User: What is the target, and where does the binder sit?

Model: It is a YhcG N-terminal domain-containing protein, possibly just one domain of it. The binder, a nanobody, sits on a largely helical surface rich in aromatic side chains. Every structure and outcome here comes from computation, with nothing measured experimentally.

User: Here is the target: MASEILTKAYQELLDDLKNRIRNARVRAANSVNRELILLYWQIGKTTLECQAEEGWGSKVIERLADDLRHEFSDMLGLSRANLFYMRVFAEAYPEEQIVQQLAGQIPWWHNVVTIASLKDPKLREWYIRAYIENGGAGRCFPIA

And the starting nanobody: EVQLVESGGGLVQAGGSLRLSCVASGITIGDYLHAWYRQPPGNERDWVATIFEGNTAYADSVKGRFTVSRDNAKNTLYLQMNSLEPEDTATYYCWDFRNKIWGQGTLVTVSS

Predicted complex (target, then binder):
């Protein structure tokens, strides 16, 4: 029947559009992750430089987190704990290139755990590459 | 002044359960990164589980059996261990990354 054929063609179109929408959302999420990690790196880099030059202590970093959360109240990740780790992250990866090419491709949480668990920069890069190549699934976190 | 104190270890039969506690004093556990490690007799210290804000991660050998959690009101980190196996026998340590402090450890012995 013409109605039944139209229903099948509609379902095929709908399935194709669903797949296109899913794929586009994945690509957008990956781009958002990379920009977020770069932002965190830039915040960490700046606070690390201010600590070295201006003698900023932990209380100043905590106030900075509170002020940023007040301004960007709908943004998760501007906690006092995260600002501490942004500084640690920038200290661990002083070159932006590593962030753009490697660390920006994995979630922030995994970046923090990698730095906390591994001291050797070569081991950190190996872990990040292995995570990316395996799609993030089934990977054990490194031993400290 | 700053310390982590583990408790809850003991002797348990295979298939049993234990809940370990780690009470912090002089520091706040909060949303900061904390982890459980274990040291089997005669071996090096192995990673078990990590908690950071709302995220948790587990070693493959314990995934599905162990759960890390915390209670910020009690300033306490927990490790719930279910379906215990003899290979889980170890001294379990709580670890605070921010201050690089280990607890004294609590011994877990799983008998077959």
């Amino acid at each position: 029947m013409a109605s039944e054929i139209l229903t099948k063609a509609y379902q095929e179109l709908l399935d194709d559009l669903k797949n296109r929408i899913r794929n586009a959302r994945v690509r957008a999420a990956n781009s958002v992750n990379r920009e977020l990690i770069l932002l965190y790196w830039q915040i960490g880099k700046t606070t690390l430089e201010c600590q070295a030059e201006e003698g900023w202590g932990s209380k100043v970093i905590e106030r900075l987190a509170d002020d940023l959360r007040h301004e960007f109240s709908d943004m998760l990740g501007l906690s006092r704990a995260n600002l501490f780790y942004m500084r640690v992250f920038a200290e661990a990866y002083p070159e932006e290139q590593i962030v753009q090419q490697l660390a920006g491709q994995i979630p922030w949480w995994h970046n923090v755990v990698t730095i906390a668990s591994l001291k050797d920069p070569k081991l950190r890069e190996w872990y990040i590459r292995a995570y990316i190549e395996n799609g993030g699934a089934g990977r054990c976190f490194p031993i400290a | 002044e700053v310390q982590l104190v583990e408790s809850g270890g003991g002797l348990v039969q295979a298939g049993g359960s234990l809940r370990l506690s780690c009470v912090a004093s002089g520091i706040t556990i909060g949303d900061y990164l904390h982890a459980w490690y274990r040291q089997p007799p005669g071996n090096e210290r192995d990673w078990v589980a990590t908690i950071f804000e709302g995220n948790t991660a587990y070693a493959d050998s314990v995934k599905g059996r162990f759960t890390v959690s915390r209670d910020n009101a009690k300033n306490t980190l927990y490790l719930q261990m279910n379906s215990l196996e003899p290979e889980d026998t170890a001294t379990y340590y709580c670890w605070d990354f921010r201050n690089k402090i280990w607890g004294q450890g609590t011994l877990v012995t799983v008998s077959s």

Numbering runs sequentially along each chain, without an antibody scheme. Each round mutates the incumbent, the best nanobody so far. How does F52→M in CDR2 fare?

Model: F52 rests on target Y85, W109 and V112. Predicted affinity is essentially unchanged, so the incumbent stays. Methionine keeps Y85 and V112 but loses W109, while binder L33 loses target A116. The ring seems dispensable.

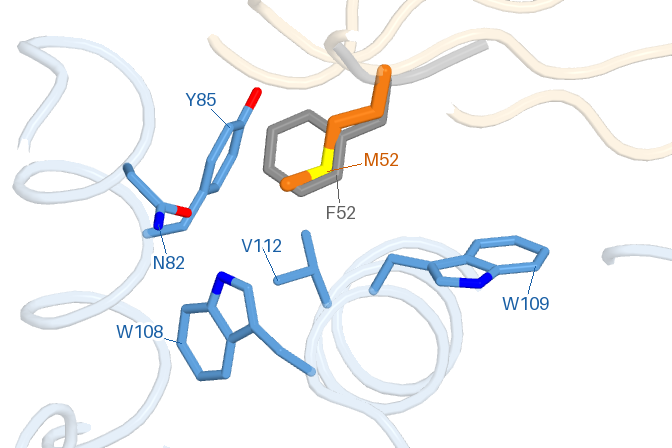
F52→M near target Y85, W109 and V112, with the old side chain gray, the new one orange and target residues blue. The close-ups each come from a single predicted structure, whose polar contacts are dashed; a bond that most other predictions lack is treated as absent in the text.

User: What about L33→F in CDR1?

Model: L33 contacts target Y85, V112, V113 and A116, and its backbone hydrogen-bonds to Y85. The mutant is inferior by the score. It has no reliable pose, though a ring may be too bulky here.

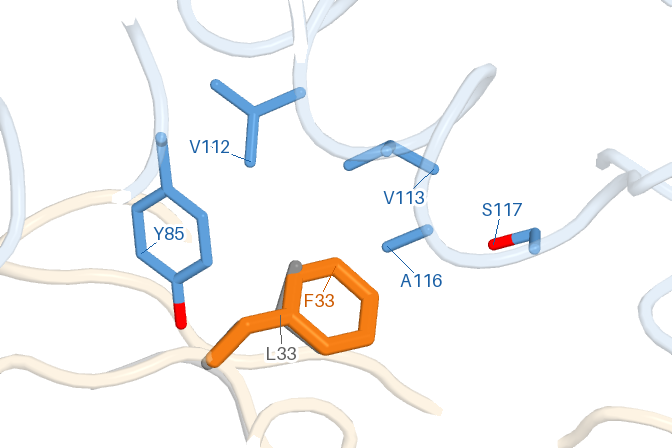
L33→F beside target Y85, V112, V113 and A116.

User: And its neighbor, Y32→V?

Model: Y32 lies against target A81, F84 and Y85. Predicted affinity decreases sharply. The complex cannot be modelled confidently, but valine is probably too short to cover that aromatic patch.

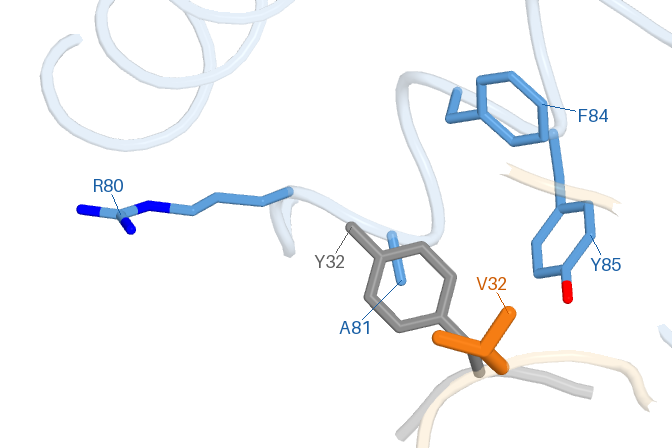
Y32→V with target A81, F84 and Y85.

User: What does E53→R do in CDR2?

Model: E53 hydrogen-bonds to target S79. Predicted affinity decreases, and no dependable pose emerges. Arginine's side chain cannot accept a hydrogen bond as glutamate's can, which may explain it.

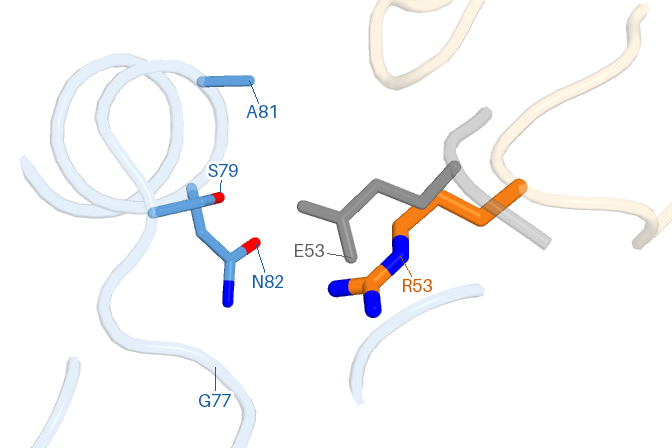
E53→R near target S79, A81 and N82.

User: How about F52→W?

Model: This replaces the ring touching target Y85, W109 and V112. The variant is far inferior by the score, and its placement is uncertain. Since methionine is tolerated, tryptophan is plausibly too large.

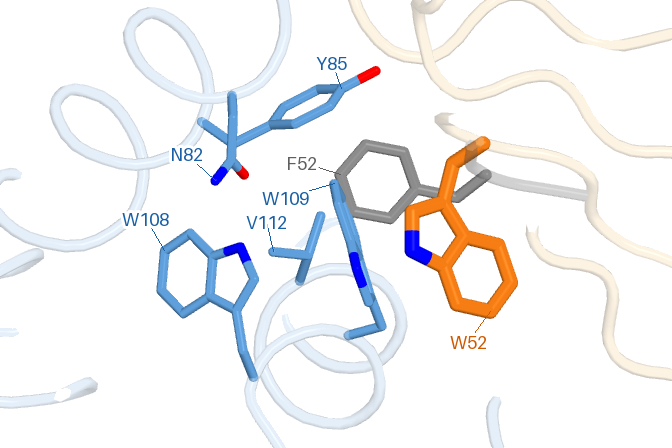
F52→W among target Y85, W109 and V112.

User: And T56→S in CDR2?

Model: T56 only grazes target W109. The two designs are about level by the score, so threonine stays. Serine grazes W109 too, suggesting that the methyl group contributes little.

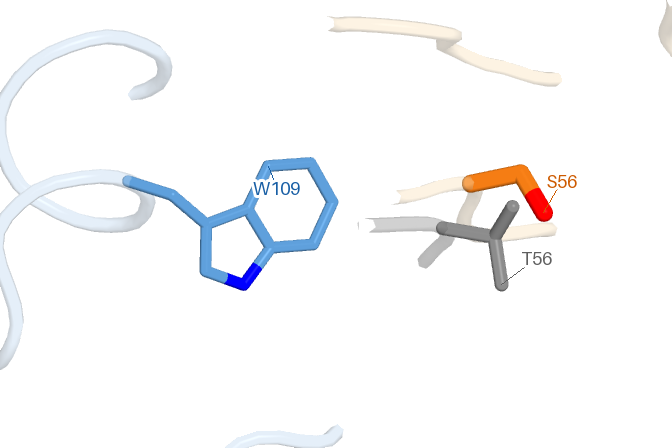
T56→S beside target W109.

User: What happens with T50→F, also in CDR2?

Model: T50 hardly reaches target V113. Predicted affinity increases, making this the incumbent. F50 packs against target V113 and F141, probably filling hydrophobic space that threonine leaves open. Binder F97 trades target Y85 and V88 for S117, and binder L33 loses A116.

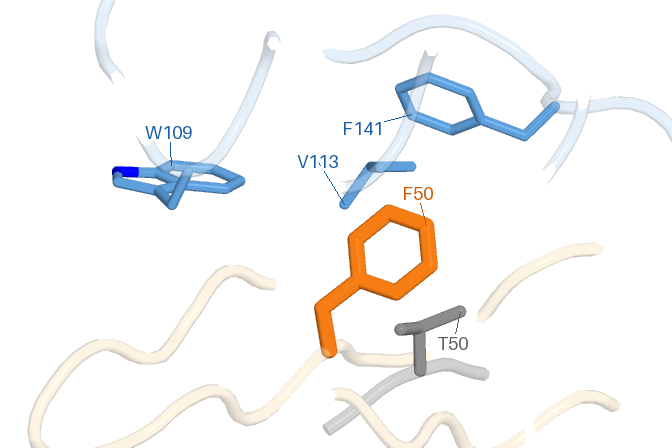
T50→F with target W109, V113 and F141.

User: With F50 in place, what about D31→E in CDR1?

Model: D31 brushes target S79 and A81. Predicted affinity decreases greatly. Glutamate skims target R80 and A81, and the pose shifts, moving binder F97 from target S117 to F84 and Y85. These contacts don't explain so large a drop.

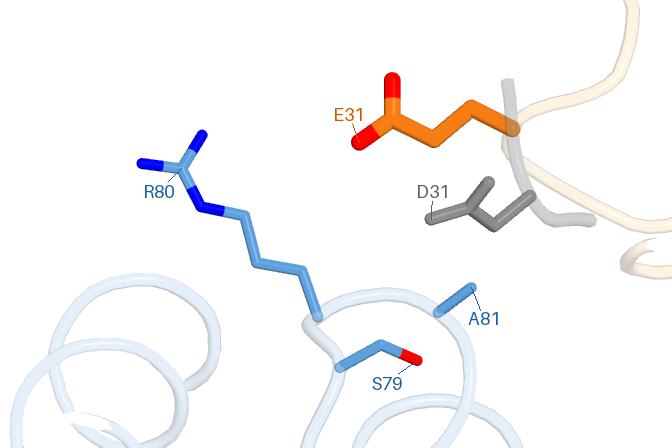
D31→E near target S79, R80 and A81.

User: And E53→K?

Model: E53 now touches target N82 besides bonding to S79. By the score, lysine is far inferior, with no trustworthy pose. Like arginine, it reverses the charge and removes an acceptor, either of which could matter.

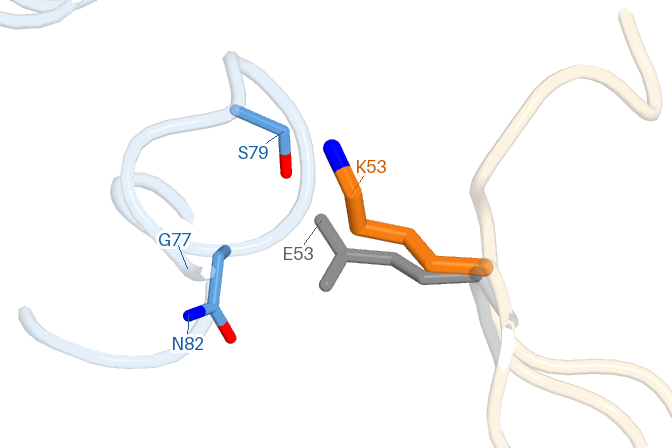
E53→K near target S79 and N82, with the variant laid onto the earlier design's pose.

User: How does F97→D in CDR3 turn out?

Model: F97 leans on target A116 and S117. Aspartate is superior by the score and joins F50 in the incumbent. D97 contacts and hydrogen-bonds to target Y85, so a polar partner for that tyrosine may be worth more than the ring's packing.

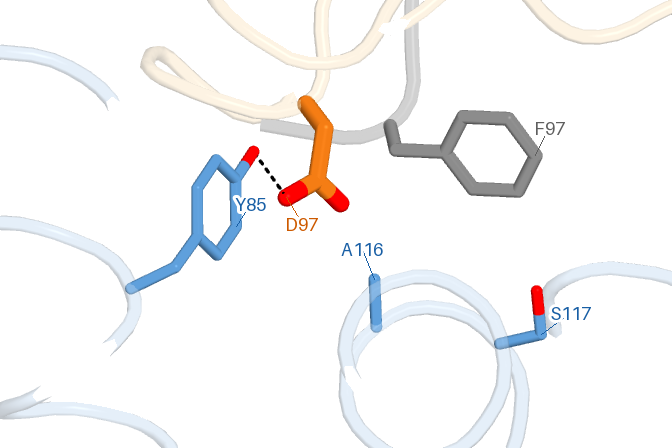
F97→D with target Y85, A116 and S117.

User: What about Y32→F?

Model: Y32 still covers target A81, F84 and Y85. Predicted affinity decreases. Phenylalanine keeps A81 and F84 but loses Y85, as does the backbone hydrogen bond from binder L33. Together with the valine result, this suggests that both ring and hydroxyl help seat CDR1.

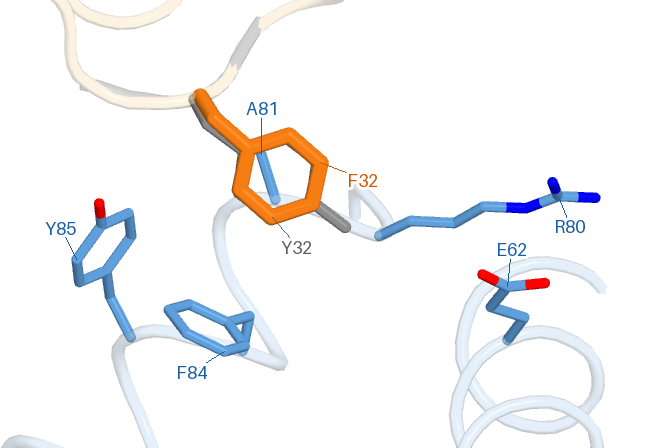
Y32→F beside target A81, F84 and Y85.

User: And E53→L?

Model: The glutamate being replaced bonds to target S79. Leucine proves inferior by the score, making only glancing contact with target S79, N82 and W108. Because it is neutral, the lost hydrogen bond is a likelier common cause here than positive charge alone.

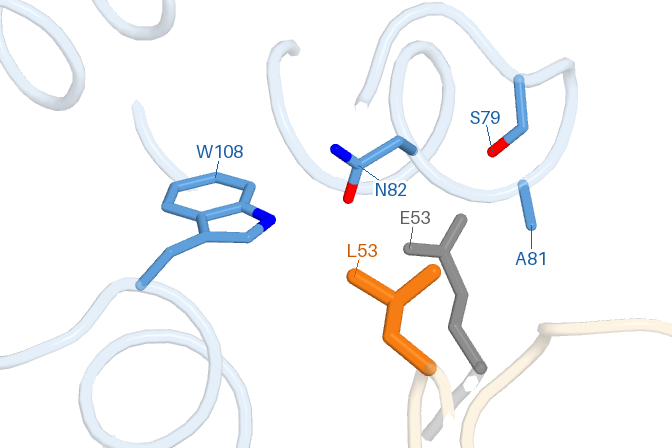
E53→L near target S79, N82 and W108.

User: What does E53→R do alongside F50 and D97?

Model: E53 again starts out bonded to target S79. Predicted affinity decreases steeply, without a credible pose. Once more, the missing acceptor is a plausible cause.

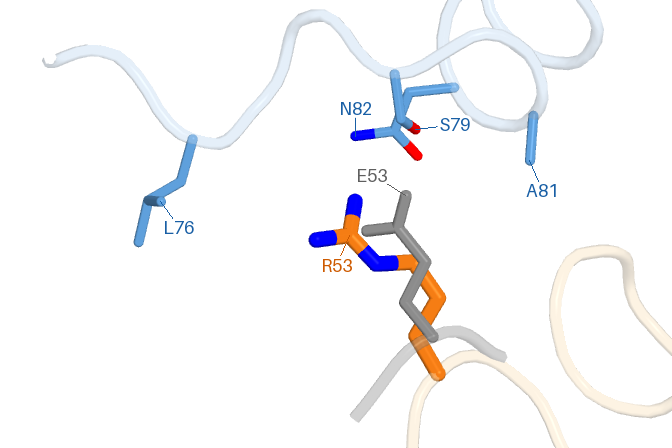
E53→R with target S79, A81 and N82.

User: And F52→M in this background?

Model: F52 still contacts target Y85, W109 and V112. Predicted affinity increases, and M52 enters the incumbent. It retains all three and adds target A81 as the pose shifts. Binder Y32 leaves target Y85, reaching R80 and hydrogen-bonding to E62. Binder L33 gains target W109, while both L33 and D97 lose their hydrogen bonds to Y85. Methionine's flexibility may allow a fit that pays off only with F50, D97 or both.

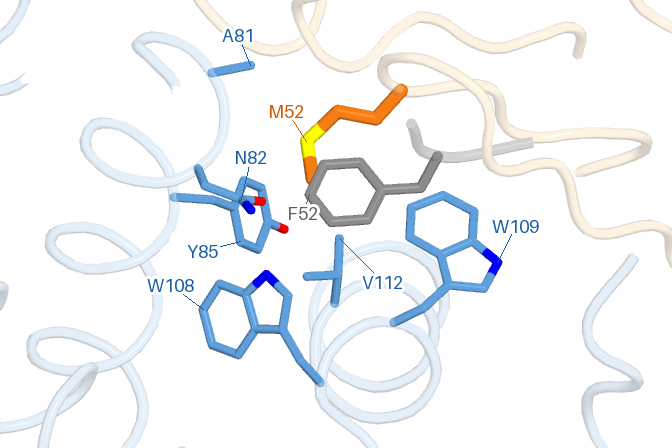
F52→M among target A81, Y85, W109 and V112.

User: How about F50→Y?

Model: F50 now sits against target W109, V113, A116 and S117. Predicted affinity holds roughly steady, so phenylalanine remains. Tyrosine keeps that packing and hydrogen-bonds to the backbone of A116 and S117. The cost of stripping water from its hydroxyl may cancel the gain.

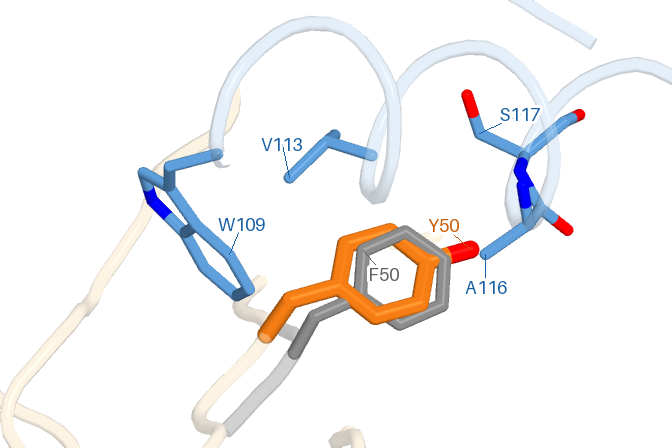
F50→Y with target W109, V113, A116 and S117.

User: What about N55→W in CDR2?

Model: N55 rests against target W109. The mutant is inferior by the score. Tryptophan adds target W108, but the pose moves: binder Y32 loses target E62 and R80, and L33 loses W109. Binder D97 rebonds to target Y85 and binder W102 meets target I143, apparently without compensating.

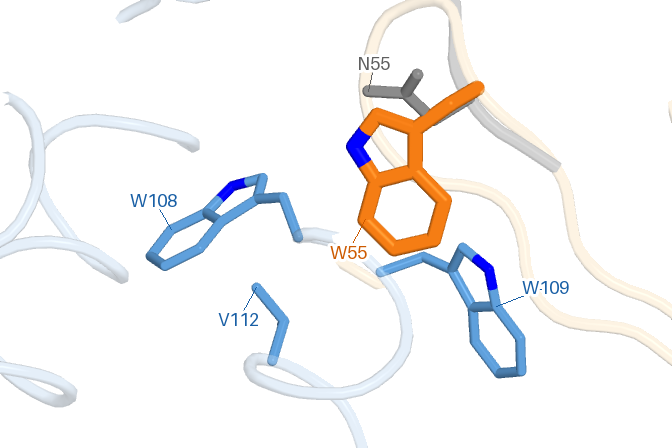
N55→W near target W108 and W109, with the old binder laid onto the new pose.

User: And R98→H in CDR3?

Model: R98 forms a salt bridge with target E62 and packs against F84. Predicted affinity decreases. Histidine keeps only F84, probably being too short and too weakly charged to pair with E62.

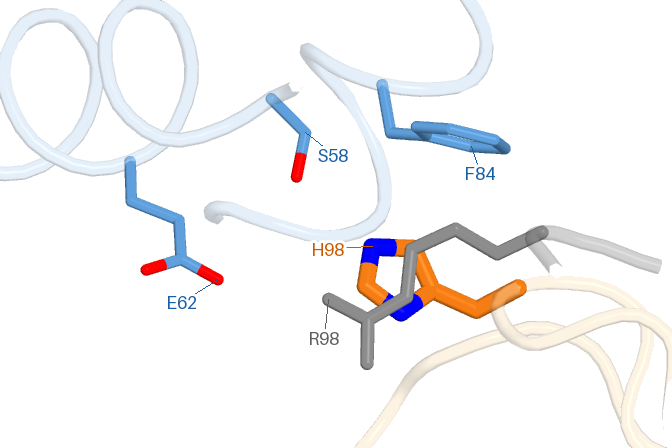
R98→H beside target E62 and F84.

User: What does N55→V do?

Model: N55's partner remains target W109. Valine is far inferior by the score. It still touches W109, but the pose shifts: binder Y32 loses its bond to target E62, L33 loses W109 and framework W47 loses S117. Binder F50 gains target F141, and D97 rebonds to Y85. As with tryptophan, replacing asparagine may disturb the loop's shape.

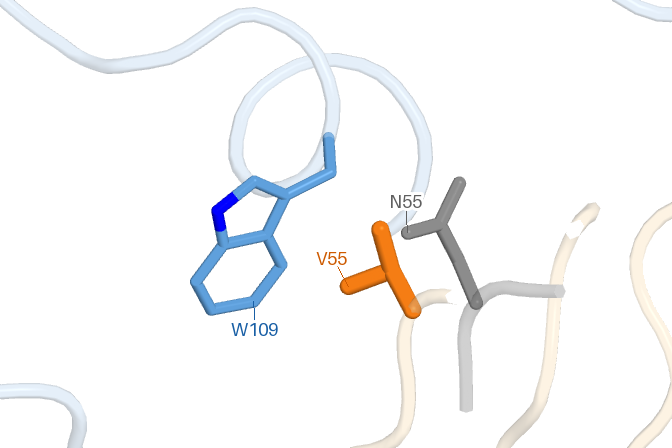
N55→V next to target W109.

User: Which design is best overall?

Model: The incumbent carrying T50→F, F97→D and F52→M. It is far superior to the start by the score, with a confidently predicted interface.

Its sequence is: EVQLVESGGGLVQAGGSLRLSCVASGITIGDYLHAWYRQPPGNERDWVAFIMEGNTAYADSVKGRFTVSRDNAKNTLYLQMNSLEPEDTATYYCWDDRNKIWGQGTLVTVSS

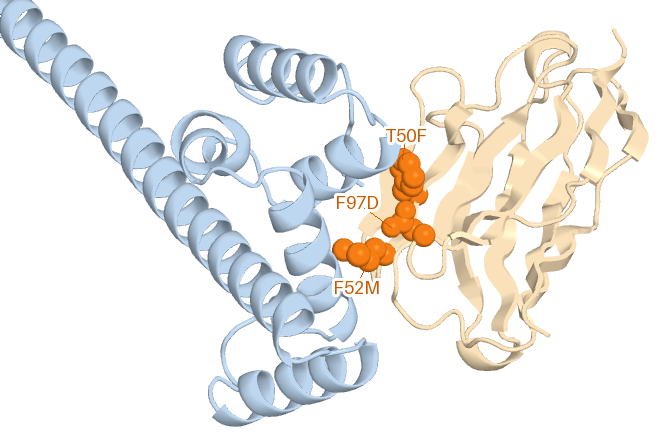
The final complex, with the target pale blue, the binder pale orange and side chains that differ from the start as orange spheres.

User: So what does this target want from a binder?

Model: The predictions favor hydrophobic packing flanked by specific polar contacts. At the center, that means an aromatic ring at binder position 50 against target W109, V113, A116 and S117, a flexible methionine at 52 against A81, Y85, W109 and V112, and leucine at 33 against Y85 and W109.

Around these, they favor binder Y32 and R98, both packing against target F84 and bonding to E62, along with E53 bonding to target S79 and N55 beside target W109. Aspartate is preferred to phenylalanine at 97, although its hydrogen bond is absent from the final pose. Position 56 tolerates threonine or serine.

They disfavor extra bulk at 33 and 52, trimming Y32, lengthening D31, histidine at 98, basic residues or leucine at 53, and tryptophan or valine at 55.